# Reading a Binder's Interface, One Substitution at a Time

The target is a SnoaL-like domain protein from Roseobacteraceae.

Target sequence: MPPKVIRKAEGRARHEARAEDIALALMGVGPLPCDMFAVDATWERGTEVPAAGRSAIVKIFEDLTAPDTITVDQVVSHGKAASVSGRLTRGTQSRIFCHVIRHTNETATKIAQVVSFEHSGGRNGI

Starting binder sequence: GYELVGEDPADYTIERDDNILFIRRKDAPRLAPYVVILDDEGEPLLTVGPDREGRIRWDDRVRRVN

Predicted structure:
């Protein structure tokens, strides 16, 4: 079953929409060409050892499992940095997430670095 | 510079890359850093990072100091 994607804001600026698409792909939703990552890009997730390099990141993508639903609550973009946060469900579990994306330059041509956070949402996640 | 409010500066490091700060706790090196997006004046526009249990915090704990 394809995931249900809920976007909070319509008519986002181009850089915000790009950041949103990247974040969704990092969660297993929608395509992202691997060459959008710089060769030496990094991806750090919670307490995981950082993935160093495009090749390591591509291997993570092979193991991603899309959530049942995903809601994008906030998108911030400034300079070469962006942050995308929201909520997702997997079965009966709710989780919250945030991805911080650093591009190689202000025109956002490639992704240089991602820092991701995810944990259980709901009442225990206050 | 910048500081984490309520933390001893000896307990963390701050690295800056253009308009982004990365703040890492020395006593929890495996945790992802606090990340700060700065505006054009160098003021925090967004701050996000883990507490000691790894939960996401968006509070205004990072501020500019002289």
């Amino acid at each position: 079953m394809p995931p249900k994607v809920i976007r909070k804001a319509e008519g986002r600026a181009r850089h915000e929409a790009r950041a949103e698409d990247i974040a969704l792909a990092l969660m297993g939703v929608g395509p992202l060409p691997c060459d959008m990552f710089a060769v030496d890009a990094t991806w750090e997730r919670g307490t995981e050892v950082p993935a160093a390099g495009r090749s390591a990141i591509v291997k993570i993508f092979e193991d991603l499992t899309a959530p049942d639903t995903i809601t994008v609550d906030q998108v911030v973009s400034h300079g070469k940095a962006a942050s995308v946060s929201g909520r997702l469900t997997r079965g009966t579990q709710s989780r919250i997430f945030c991805h911080v994306i650093r591009h190689t330059n202000e025109t956002a041509t490639k992704i240089a670095q991602v820092v991701s956070f995810e944990h259980s949402g709901g009442r225990n996640g206050i | 510079g910048y500081e984490l409010v309520g933390e001893d500066p000896a307990d963390y490091t701050i690295e800056r890359d253009d308009n982004i700060l990365f703040i890492r706790r020395k006593d929890a090196p495996r945790l992802a850093p606090y990340v700060v997006i700065l505006d054009d004046e160098g003021e925090p526009l967004l701050t996000v990072g883990p507490d000691r249990e790894g939960r996401i915090r968006w509070d205004d704990r990072v501020r500019r100091v002289n």

Every complex described here is a computed model, and every verdict on binding is inferred from such models; nothing has been measured.

## The His119 edge and the Gly46 loop

Problem: Round 1 makes two substitutions in the starting design, which serves as the first baseline. N19E changes a binder loop residue, Asn19, whose side chain hydrogen-bonds to the backbone of the target's His78. R55Y changes Arg55, on the binder's sixth strand, which packs against the target's His119. Does the pair help?

Solution: The pair comes out far behind in the prediction, and the baseline stands. The binder can no longer be placed with confidence, so there are no new contacts to read for Glu19 or Tyr55. One plausible factor is that glutamate brings a negative charge and extra length where a neutral amide had fitted, but the two changes are not separated.

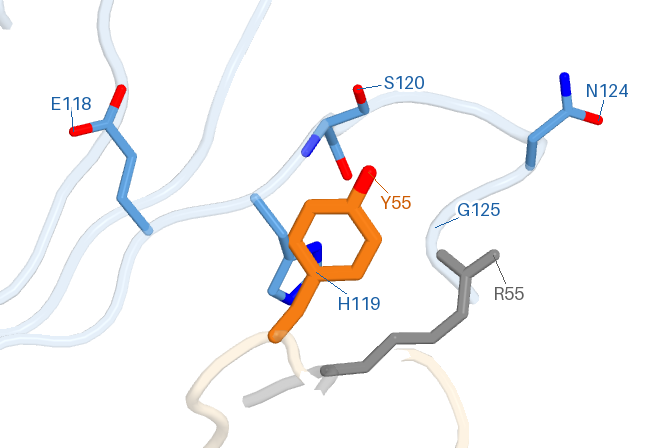
Close-up of R55Y laid onto the earlier design's pose, with the old side chain gray, the new one orange and target residues, including Glu118 and His119, blue. Dashes in these pictures mark polar contacts in a single prediction; the discussion ignores those that don't recur across predictions.

Problem: Round 2 pairs A32F with I56V. The binder's Ala32 sits in a loop, touching the target's Glu44, Gly46 and Phe117, and its backbone hydrogen-bonds with that of Gly46. Ile56, on strand 6, packs against Ile96, Phe97, Cys98, Phe117 and His119, and its backbone hydrogen-bonds to His119. What follows from a much larger side chain at 32 and a slightly smaller one at 56?

Solution: A large predicted loss, so neither substitution is kept. The model gives no dependable placement, leaving the fate of both sets of contacts unknown. Phenylalanine is far bulkier than alanine and may not fit beside Gly46, though the valine could also contribute.

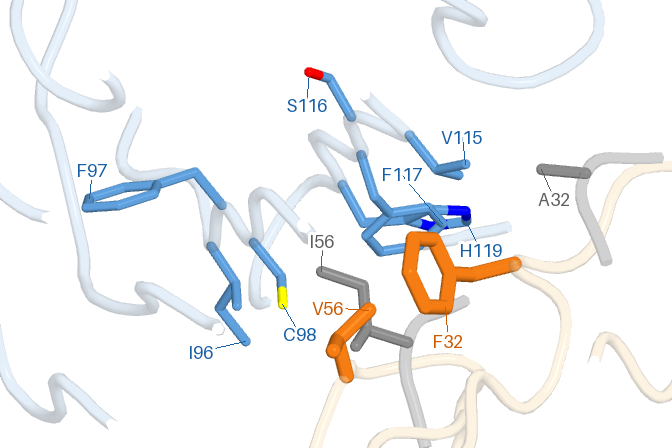
Close-up of I56V and A32F, with target residues including Cys98, Phe117 and His119.

## The charged side: Glu44, Lys80 and Arg102

Problem: Round 3 tries R24A and L31I on the same baseline. Arg24, on the binder's third strand, forms a salt bridge with the target's Glu44. Leu31, in a loop, makes only slight contact with Glu44, Gly46 and Thr47. Can the binder spare the arginine?

Solution: Predicted binding is reduced, and the baseline is unchanged. Ala24 has no lasting contact with the target, while Ile31 grazes the same three residues as before. Losing a positive charge opposite Glu44 probably contributes, although the round does not test that change alone.

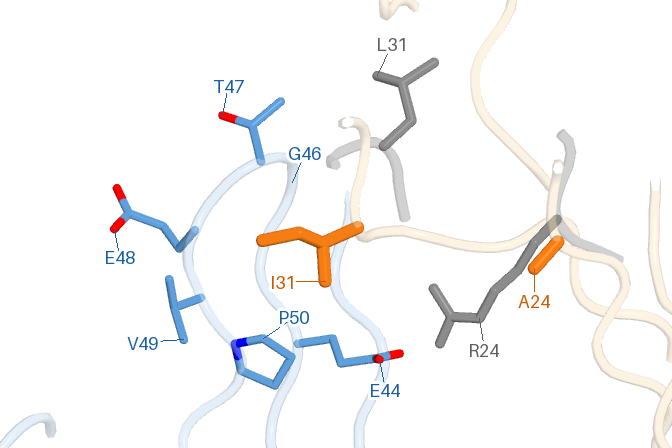
Close-up of L31I and R24A, with target residues including Glu44, Gly46 and Thr47.

Problem: Round 4 combines D18V, R24Y and L45F. The binder's Asp18, in a loop, packs on the target's Lys80 and forms a salt bridge with it, while lying near the like-charged Glu106. Arg24 pairs with Glu44. Leu45, on strand 5, packs against Val76 and His78. How does the design fare with both charged residues replaced?

Solution: Predicted affinity falls sharply, and all three substitutions are dropped. No reliable pose emerges, so contacts cannot explain the result directly. A reasonable inference is that valine and tyrosine cannot replace the charges that faced Lys80 and Glu44; the part played by Phe45 is unknown.

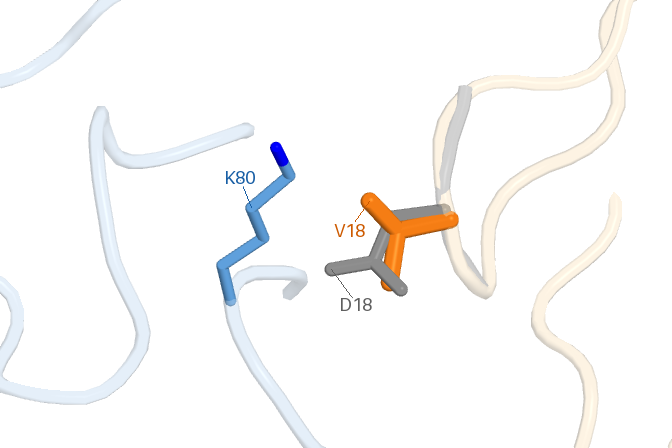
Close-up of D18V laid onto the earlier design's pose, with the target's Lys80.

Problem: In round 5 the substitutions are I20V, L31A and R55M. Ile20, on the binder's third strand, packs on the target's Ala81 and Arg102. Leu31 lightly touches Glu44, Gly46 and Thr47, and Arg55 packs on His119. Is there room to trim these side chains?

Solution: The trio is predicted to impair binding, and the baseline holds. Val20 keeps Arg102 but loses Ala81, Ala31 no longer reaches Thr47, and Met55 still packs on His119. Nearby, the binder's Ala32 loses its packing on Gly46. Smaller side chains at 20 and 31 probably fill less of the interface, but their shares cannot be told apart.

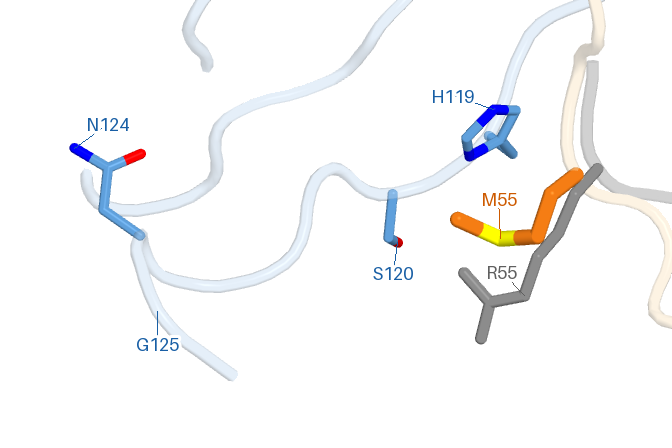
Close-up of R55M, with target residues including His119 and Ser120.

Problem: Round 6 brings N19D and R24H. Asn19 uses its side chain to hydrogen-bond to the backbone of the target's His78, and Arg24 holds its salt bridge with Glu44. Aspartate is close to asparagine in size, and histidine can carry a positive charge. Are these near-matches good enough?

Solution: They come out behind in the prediction and are not adopted. Asp19 is left with faint contact to His78 and Gly79, and His24 finds no stable partner. The binder's Asp40 gains a backbone hydrogen bond to His78, evidently too little to compensate. Histidine is mostly uncharged at neutral pH, which may be why it fails to replace arginine here.

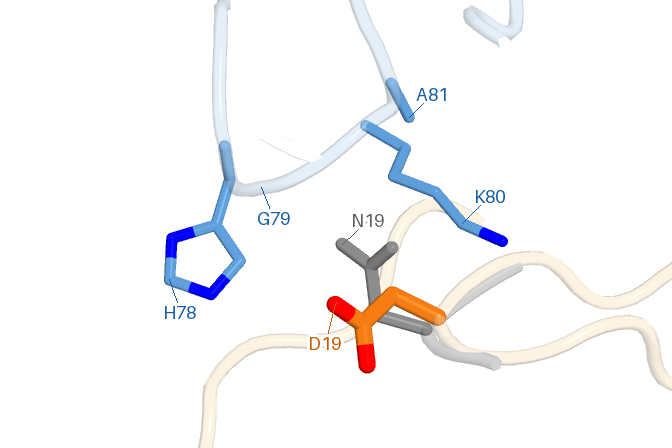
Close-up of N19D, with target residues including His78, Gly79 and Lys80.

Problem: Round 7 applies D18L, L31T and L45Q. The baseline's Asp18 pairs with the target's Lys80, Leu31 brushes Glu44, Gly46 and Thr47, and Leu45 packs on Val76 and His78. One charged residue becomes greasy and two greasy ones become polar. What is the effect?

Solution: There is a large predicted loss, and the baseline remains. The model offers no trustworthy arrangement from which to read new contacts. Leucine cannot offer Lys80 an opposite charge, which may be part of the problem, but polar residues at 31 and 45 could matter as well.

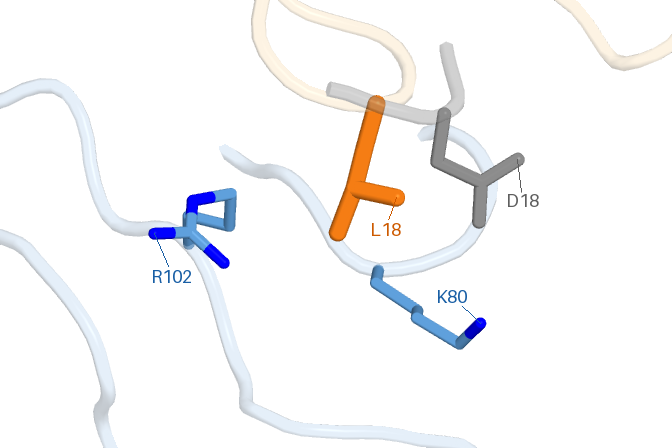
Close-up of D18L, with the target's Lys80 and Arg102.

Problem: Round 8 tests D18W, R30K and P33Q. Asp18 again starts with its salt bridge to the target's Lys80. Arg30, in a binder loop, lightly touches Gly46, Thr47 and Val49, and Pro33, in the same loop, packs on Val115. Could a large aromatic ring at 18 pack on Lys80 well enough to make up for the lost charge?

Solution: Nothing suggests so: the design falls far behind in the prediction and is set aside. Its placement is too uncertain for any new contact to be trusted. Tryptophan, like the other replacements so far at 18, lacks the negative charge that suits Lys80, though Lys30 and Gln33 may share the blame.

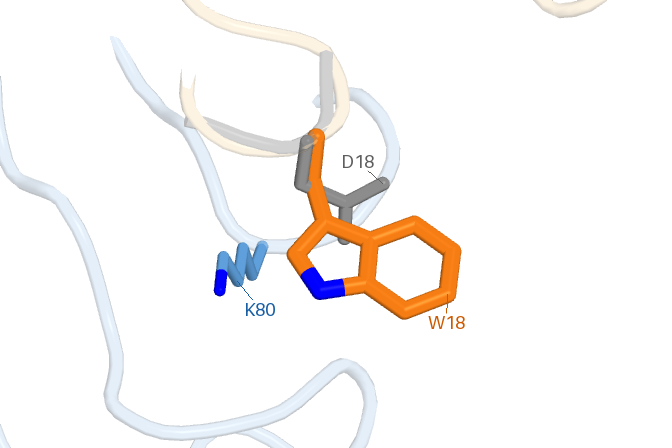
Close-up of D18W laid onto the earlier design's pose, with the target's Lys80.

## Around Gly46 and Phe117

Problem: Round 9 introduces L31R, A32V and W58Y. Leu31 skims the target's Glu44, Gly46 and Thr47. Ala32 packs on Glu44, Gly46 and Phe117. Trp58, in a loop near the end of the binder, packs on Ser85 and Ile96. Does the prediction favor this set?

Solution: Yes, the design comes out ahead, and all three substitutions pass into the new baseline. Val32 packs on Glu44, Arg45, Gly46, Val115 and Phe117. Arg31 merely grazes Gly46, Tyr58 moves its packing to Cys98, and the binder's Pro50 loses Phe117. Valine's larger hydrophobic side chain probably helps around Phe117, but the round does not isolate it.

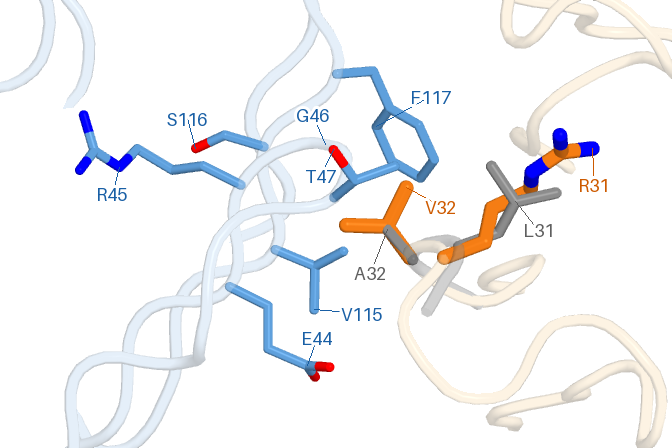
Close-up of A32V and L31R, with target residues including Glu44, Gly46, Val115 and Phe117.

Problem: Round 10 places D17Y and R31K on the updated baseline. There Asp17, on the binder's second strand, packs on the target's Arg102 and forms a salt bridge with it. Arg31 only just meets Gly46. Can tyrosine do aspartate's job?

Solution: Predicted binding is much reduced, so Asp17 and Arg31 stay. Tyr17 still packs on Arg102 but the salt bridge is gone, and Lys31 has slight contact with Glu44 instead of Gly46. The likely reason is that a neutral ring cannot balance Arg102's positive charge, with some doubt left by the change at 31.

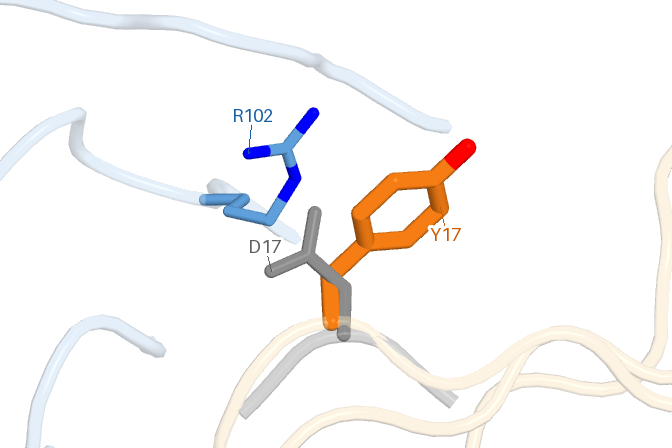
Close-up of D17Y, with the target's Arg102.

Problem: Round 11 carries R31N, R55V and I56F. Arg31 grazes the target's Gly46 and Arg55 packs on His119. Ile56 packs on Ile96, Phe97, Phe117 and His119, with a backbone hydrogen bond to His119. Does a larger residue at 56 gain anything?

Solution: The design is predicted to bind far less well, and the baseline is untouched. With no settled pose, the new contacts are unknown. Phenylalanine may be too large for the space isoleucine fills, but three changes at once leave the cause open.

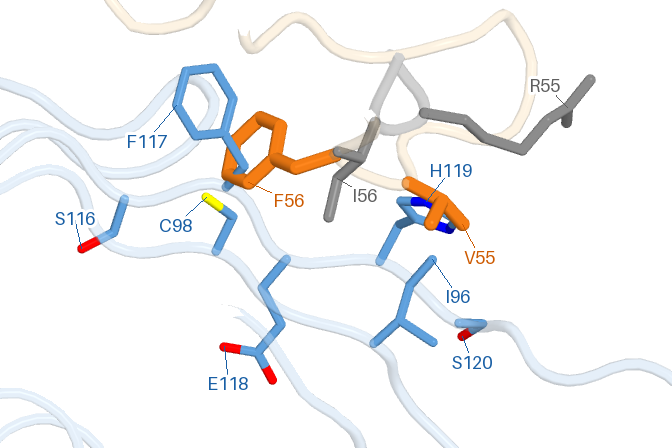
Close-up of I56F and R55V laid onto the earlier design's pose, with target residues including Ile96, Phe117 and His119.

Problem: Round 12 exchanges V32L and Y58W. Val32 packs on the target's Glu44, Arg45, Gly46, Val115 and Phe117, while Tyr58 packs on Cys98. The second substitution restores the starting design's tryptophan. Is the pair worth keeping?

Solution: It is, with a predicted gain that makes Leu32 and Trp58 part of the baseline, alongside Arg31. Leu32 keeps Glu44, Arg45, Gly46 and Phe117 but gives up Val115. Trp58 lightly touches Ser85, Ile96 and Cys98, and the binder's Phe22 now packs on Arg102. These mixed changes do not fully explain the gain; leucine's extra hydrophobic bulk is one possible contributor.

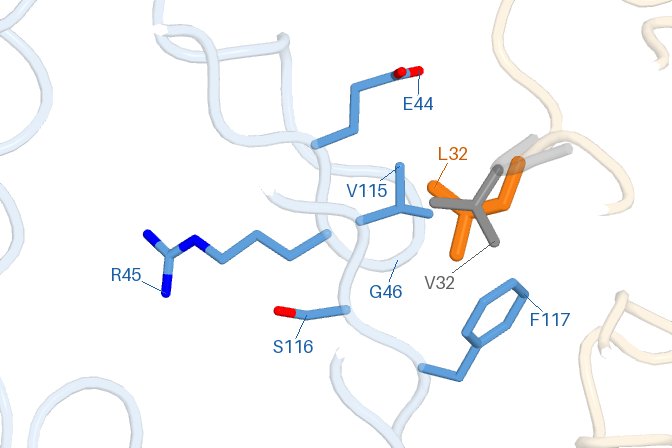
Close-up of V32L, with target residues including Glu44, Arg45, Gly46 and Phe117.

## The strand core and its borders

Problem: Round 13 makes N19L and L46F. In the current baseline, Asn19's side chain hydrogen-bonds to the backbone of both His78 and Lys80 on the target. Leu46, on the binder's fifth strand, packs on Val76 and Ser83. What does more hydrophobic surface do here?

Solution: It accompanies a steep predicted loss, and both residues revert. The pose is not reliable enough to show what Leu19 or Phe46 would touch. Leucine's side chain cannot form hydrogen bonds, a probable cost at 19, while the effect of the bulkier Phe46 remains unresolved.

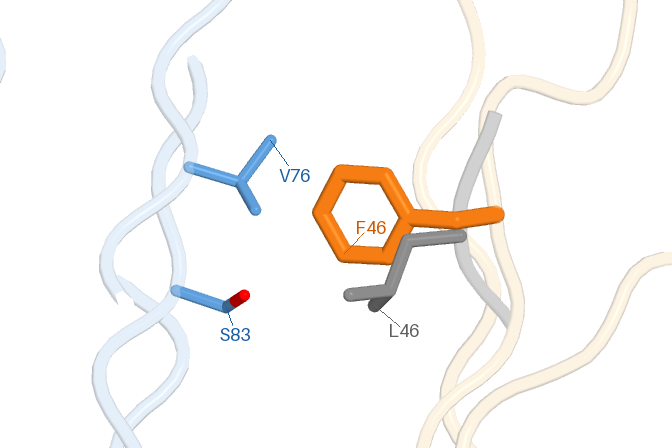
Close-up of L46F, with the target's Val76 and Ser83.

Problem: Round 14 joins R24K, P33E and L38A. Arg24 forms the salt bridge with the target's Glu44, Pro33 packs on Val115, and Leu38, on strand 4, has slight contact with His78. Lysine keeps the positive charge at 24. Is that enough to hold the design steady?

Solution: Not in this company: predicted affinity drops by a wide margin, and the baseline is retained. Again there is no confident arrangement to examine. Glu33 would set a charge against hydrophobic Val115, a plausible problem, but the result cannot say whether Lys24 would be tolerated alone.

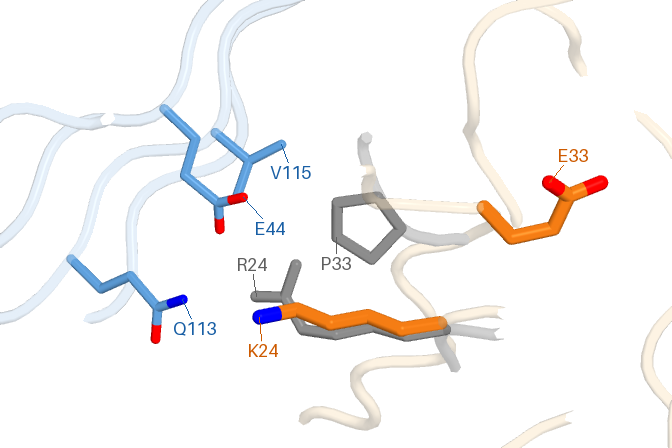
Close-up of P33E and R24K laid onto the earlier design's pose, with the target's Glu44, Gln113 and Val115.

Problem: Round 15 tests D17N, L32Y and I56V. Asp17 forms salt bridges with the target's Lys80 and Arg102. Leu32 packs on Glu44, Arg45, Gly46 and Phe117. Ile56 covers Ile96, Phe97, Cys98, Phe117 and His119. Can new polar contacts pay for what may be lost?

Solution: The prediction puts this design far behind, so nothing carries over. Asn17 packs on Arg102 without a salt bridge. Tyr32 hydrogen-bonds to the backbone of Glu118 but packs only on Gly46 and Phe117. Val56 retains Phe117, His119 and its backbone hydrogen bond, losing the other three. Elsewhere, Asp18 gains a salt bridge with Arg102, and Phe22 trades Arg102 for Val115. Lost charge at 17 and lost hydrophobic contact at 56 both fit the outcome.

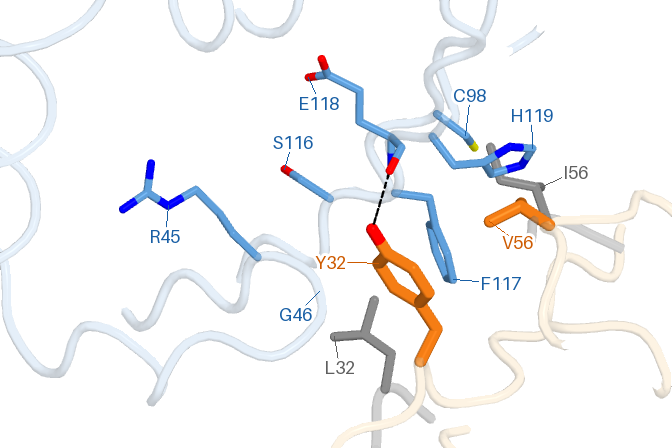
Close-up of L32Y and I56V, with target residues including Gly46, Phe117, Glu118 and His119.

Problem: Round 16 combines L32I, P33F and G54P. Leu32 packs around Gly46 and Phe117, Pro33 packs on Val115, and Gly54, on the binder's sixth strand, brushes the target's His119. Isoleucine is the same size as leucine but branches differently. How much does this set disturb?

Solution: A good deal: the binder shifts on the target, and the predicted loss is large. Ile32 packs on Glu44 and Val115 and makes a backbone hydrogen bond to Glu44, Phe33 lightly touches Phe117, and Pro54 packs on Ser85 and Cys98. Val35 gains Phe117 and Val48 gains Val100. However, Arg24 loses its salt bridge with Glu44, Asn19 loses Lys80, Phe22 loses Arg102, and Asp18 nears like-charged Glu106. The poorer charge pairing probably contributes; which substitution causes the shift is unclear.

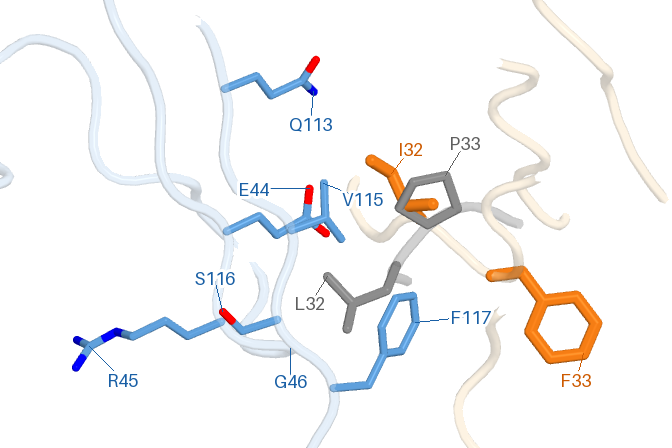
Close-up of L32I and P33F, with target residues including Glu44, Gly46, Val115 and Phe117.

Problem: Round 17 uses R30N, L32G and L38M. Arg30 has slight contact with the target's Gly46, Leu32 packs on Glu44, Arg45, Gly46 and Phe117, and Leu38 grazes His78. What happens when position 32 loses its side chain?

Solution: Predicted binding is strongly reduced, and Leu32 stays. Gly32 barely meets Glu44 and Gly46, Asn30 skims Thr47, and Met38 still grazes His78. Val35 exchanges Val115 for Phe117 and Trp58 packs on Ile96, while Asn19 loses Lys80 and Phe22 loses Arg102. Removing a hydrophobic side chain beside Phe117 likely matters, though it is not the only change.

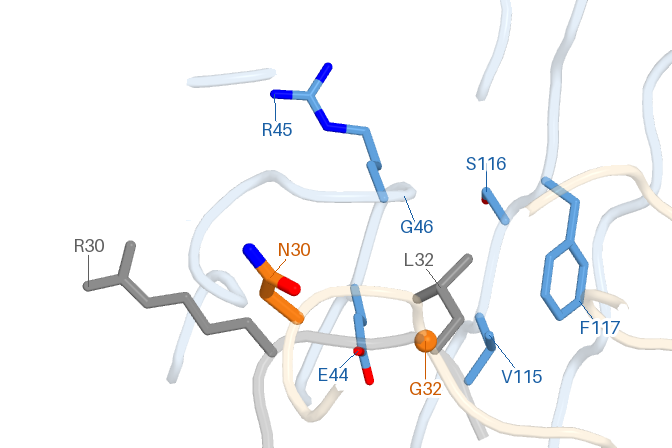
Close-up of L32G and R30N, with target residues including Glu44, Arg45, Gly46 and Phe117.

Problem: Round 18 offers I20D and R55H. Ile20 packs on the target's Ala81 and Arg102, and Arg55 packs on His119. An aspartate at 20 could pair with Arg102. Would that be a good trade?

Solution: Apparently not, as the design comes out behind and the baseline survives. Asp20 does form a salt bridge with Arg102, but it loses Ala81, and Asn19 loses its hydrogen bonds to the backbone of His78 and Lys80. His55 still packs on His119. A charged side chain is a poor match for hydrophobic Ala81, which may outweigh the new salt bridge.

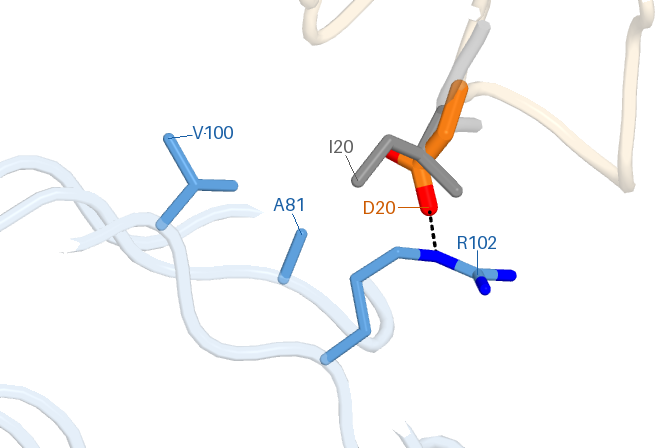
Close-up of I20D, with the target's Ala81, Val100 and Arg102.

## The whole interface

The best design overall is the baseline set in round 12. It differs from the start at two positions, with Arg31 and Leu32 in place of Leu31 and Ala32, and is predicted to bind far better than the starting design.

Final binder sequence: GYELVGEDPADYTIERDDNILFIRRKDAPRRLPYVVILDDEGEPLLTVGPDREGRIRWDDRVRRVN

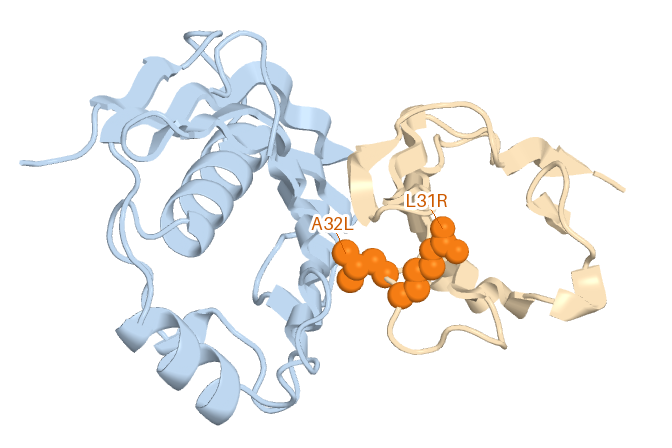
The whole final complex, with the target pale blue, the binder pale orange and the side chains that differ from the start shown as orange spheres.

## What this target wants from a binder

The predictions favor negative charge at binder positions 17 and 18, facing Lys80 and Arg102. Every replacement tried there lacks that charge and falls far behind, though always alongside other changes. At 24, they favor arginine opposite Glu44. Alanine, histidine, tyrosine and lysine all appear in losing designs, and the lysine result warns that charge alone may not be enough.

Position 19 seems to need asparagine's neutral, polar side chain for the backbone of His78 and Lys80; acidic and greasy substitutes both accompany losses. Position 20 appears better hydrophobic, since valine gives up Ala81 and aspartate does too, even while gaining a salt bridge.

Around Gly46 and Phe117, position 32 favors a mid-sized hydrophobic residue, with leucine in the best design and valine in an earlier improvement. Phenylalanine, tyrosine, glycine and even isoleucine accompany large losses. At 56, isoleucine is the safest choice: both smaller valine and larger phenylalanine occur in designs that fall far behind. Pro33 and Leu46 are also best left alone on present evidence, although no substitution there is tested singly.

Arg31 accompanies improvement but barely touches the target, so its value remains uncertain. The broad advice is to keep opposite charges paired, fill the hydrophobic patches without overfilling them, and avoid trading an established contact for a single attractive new one.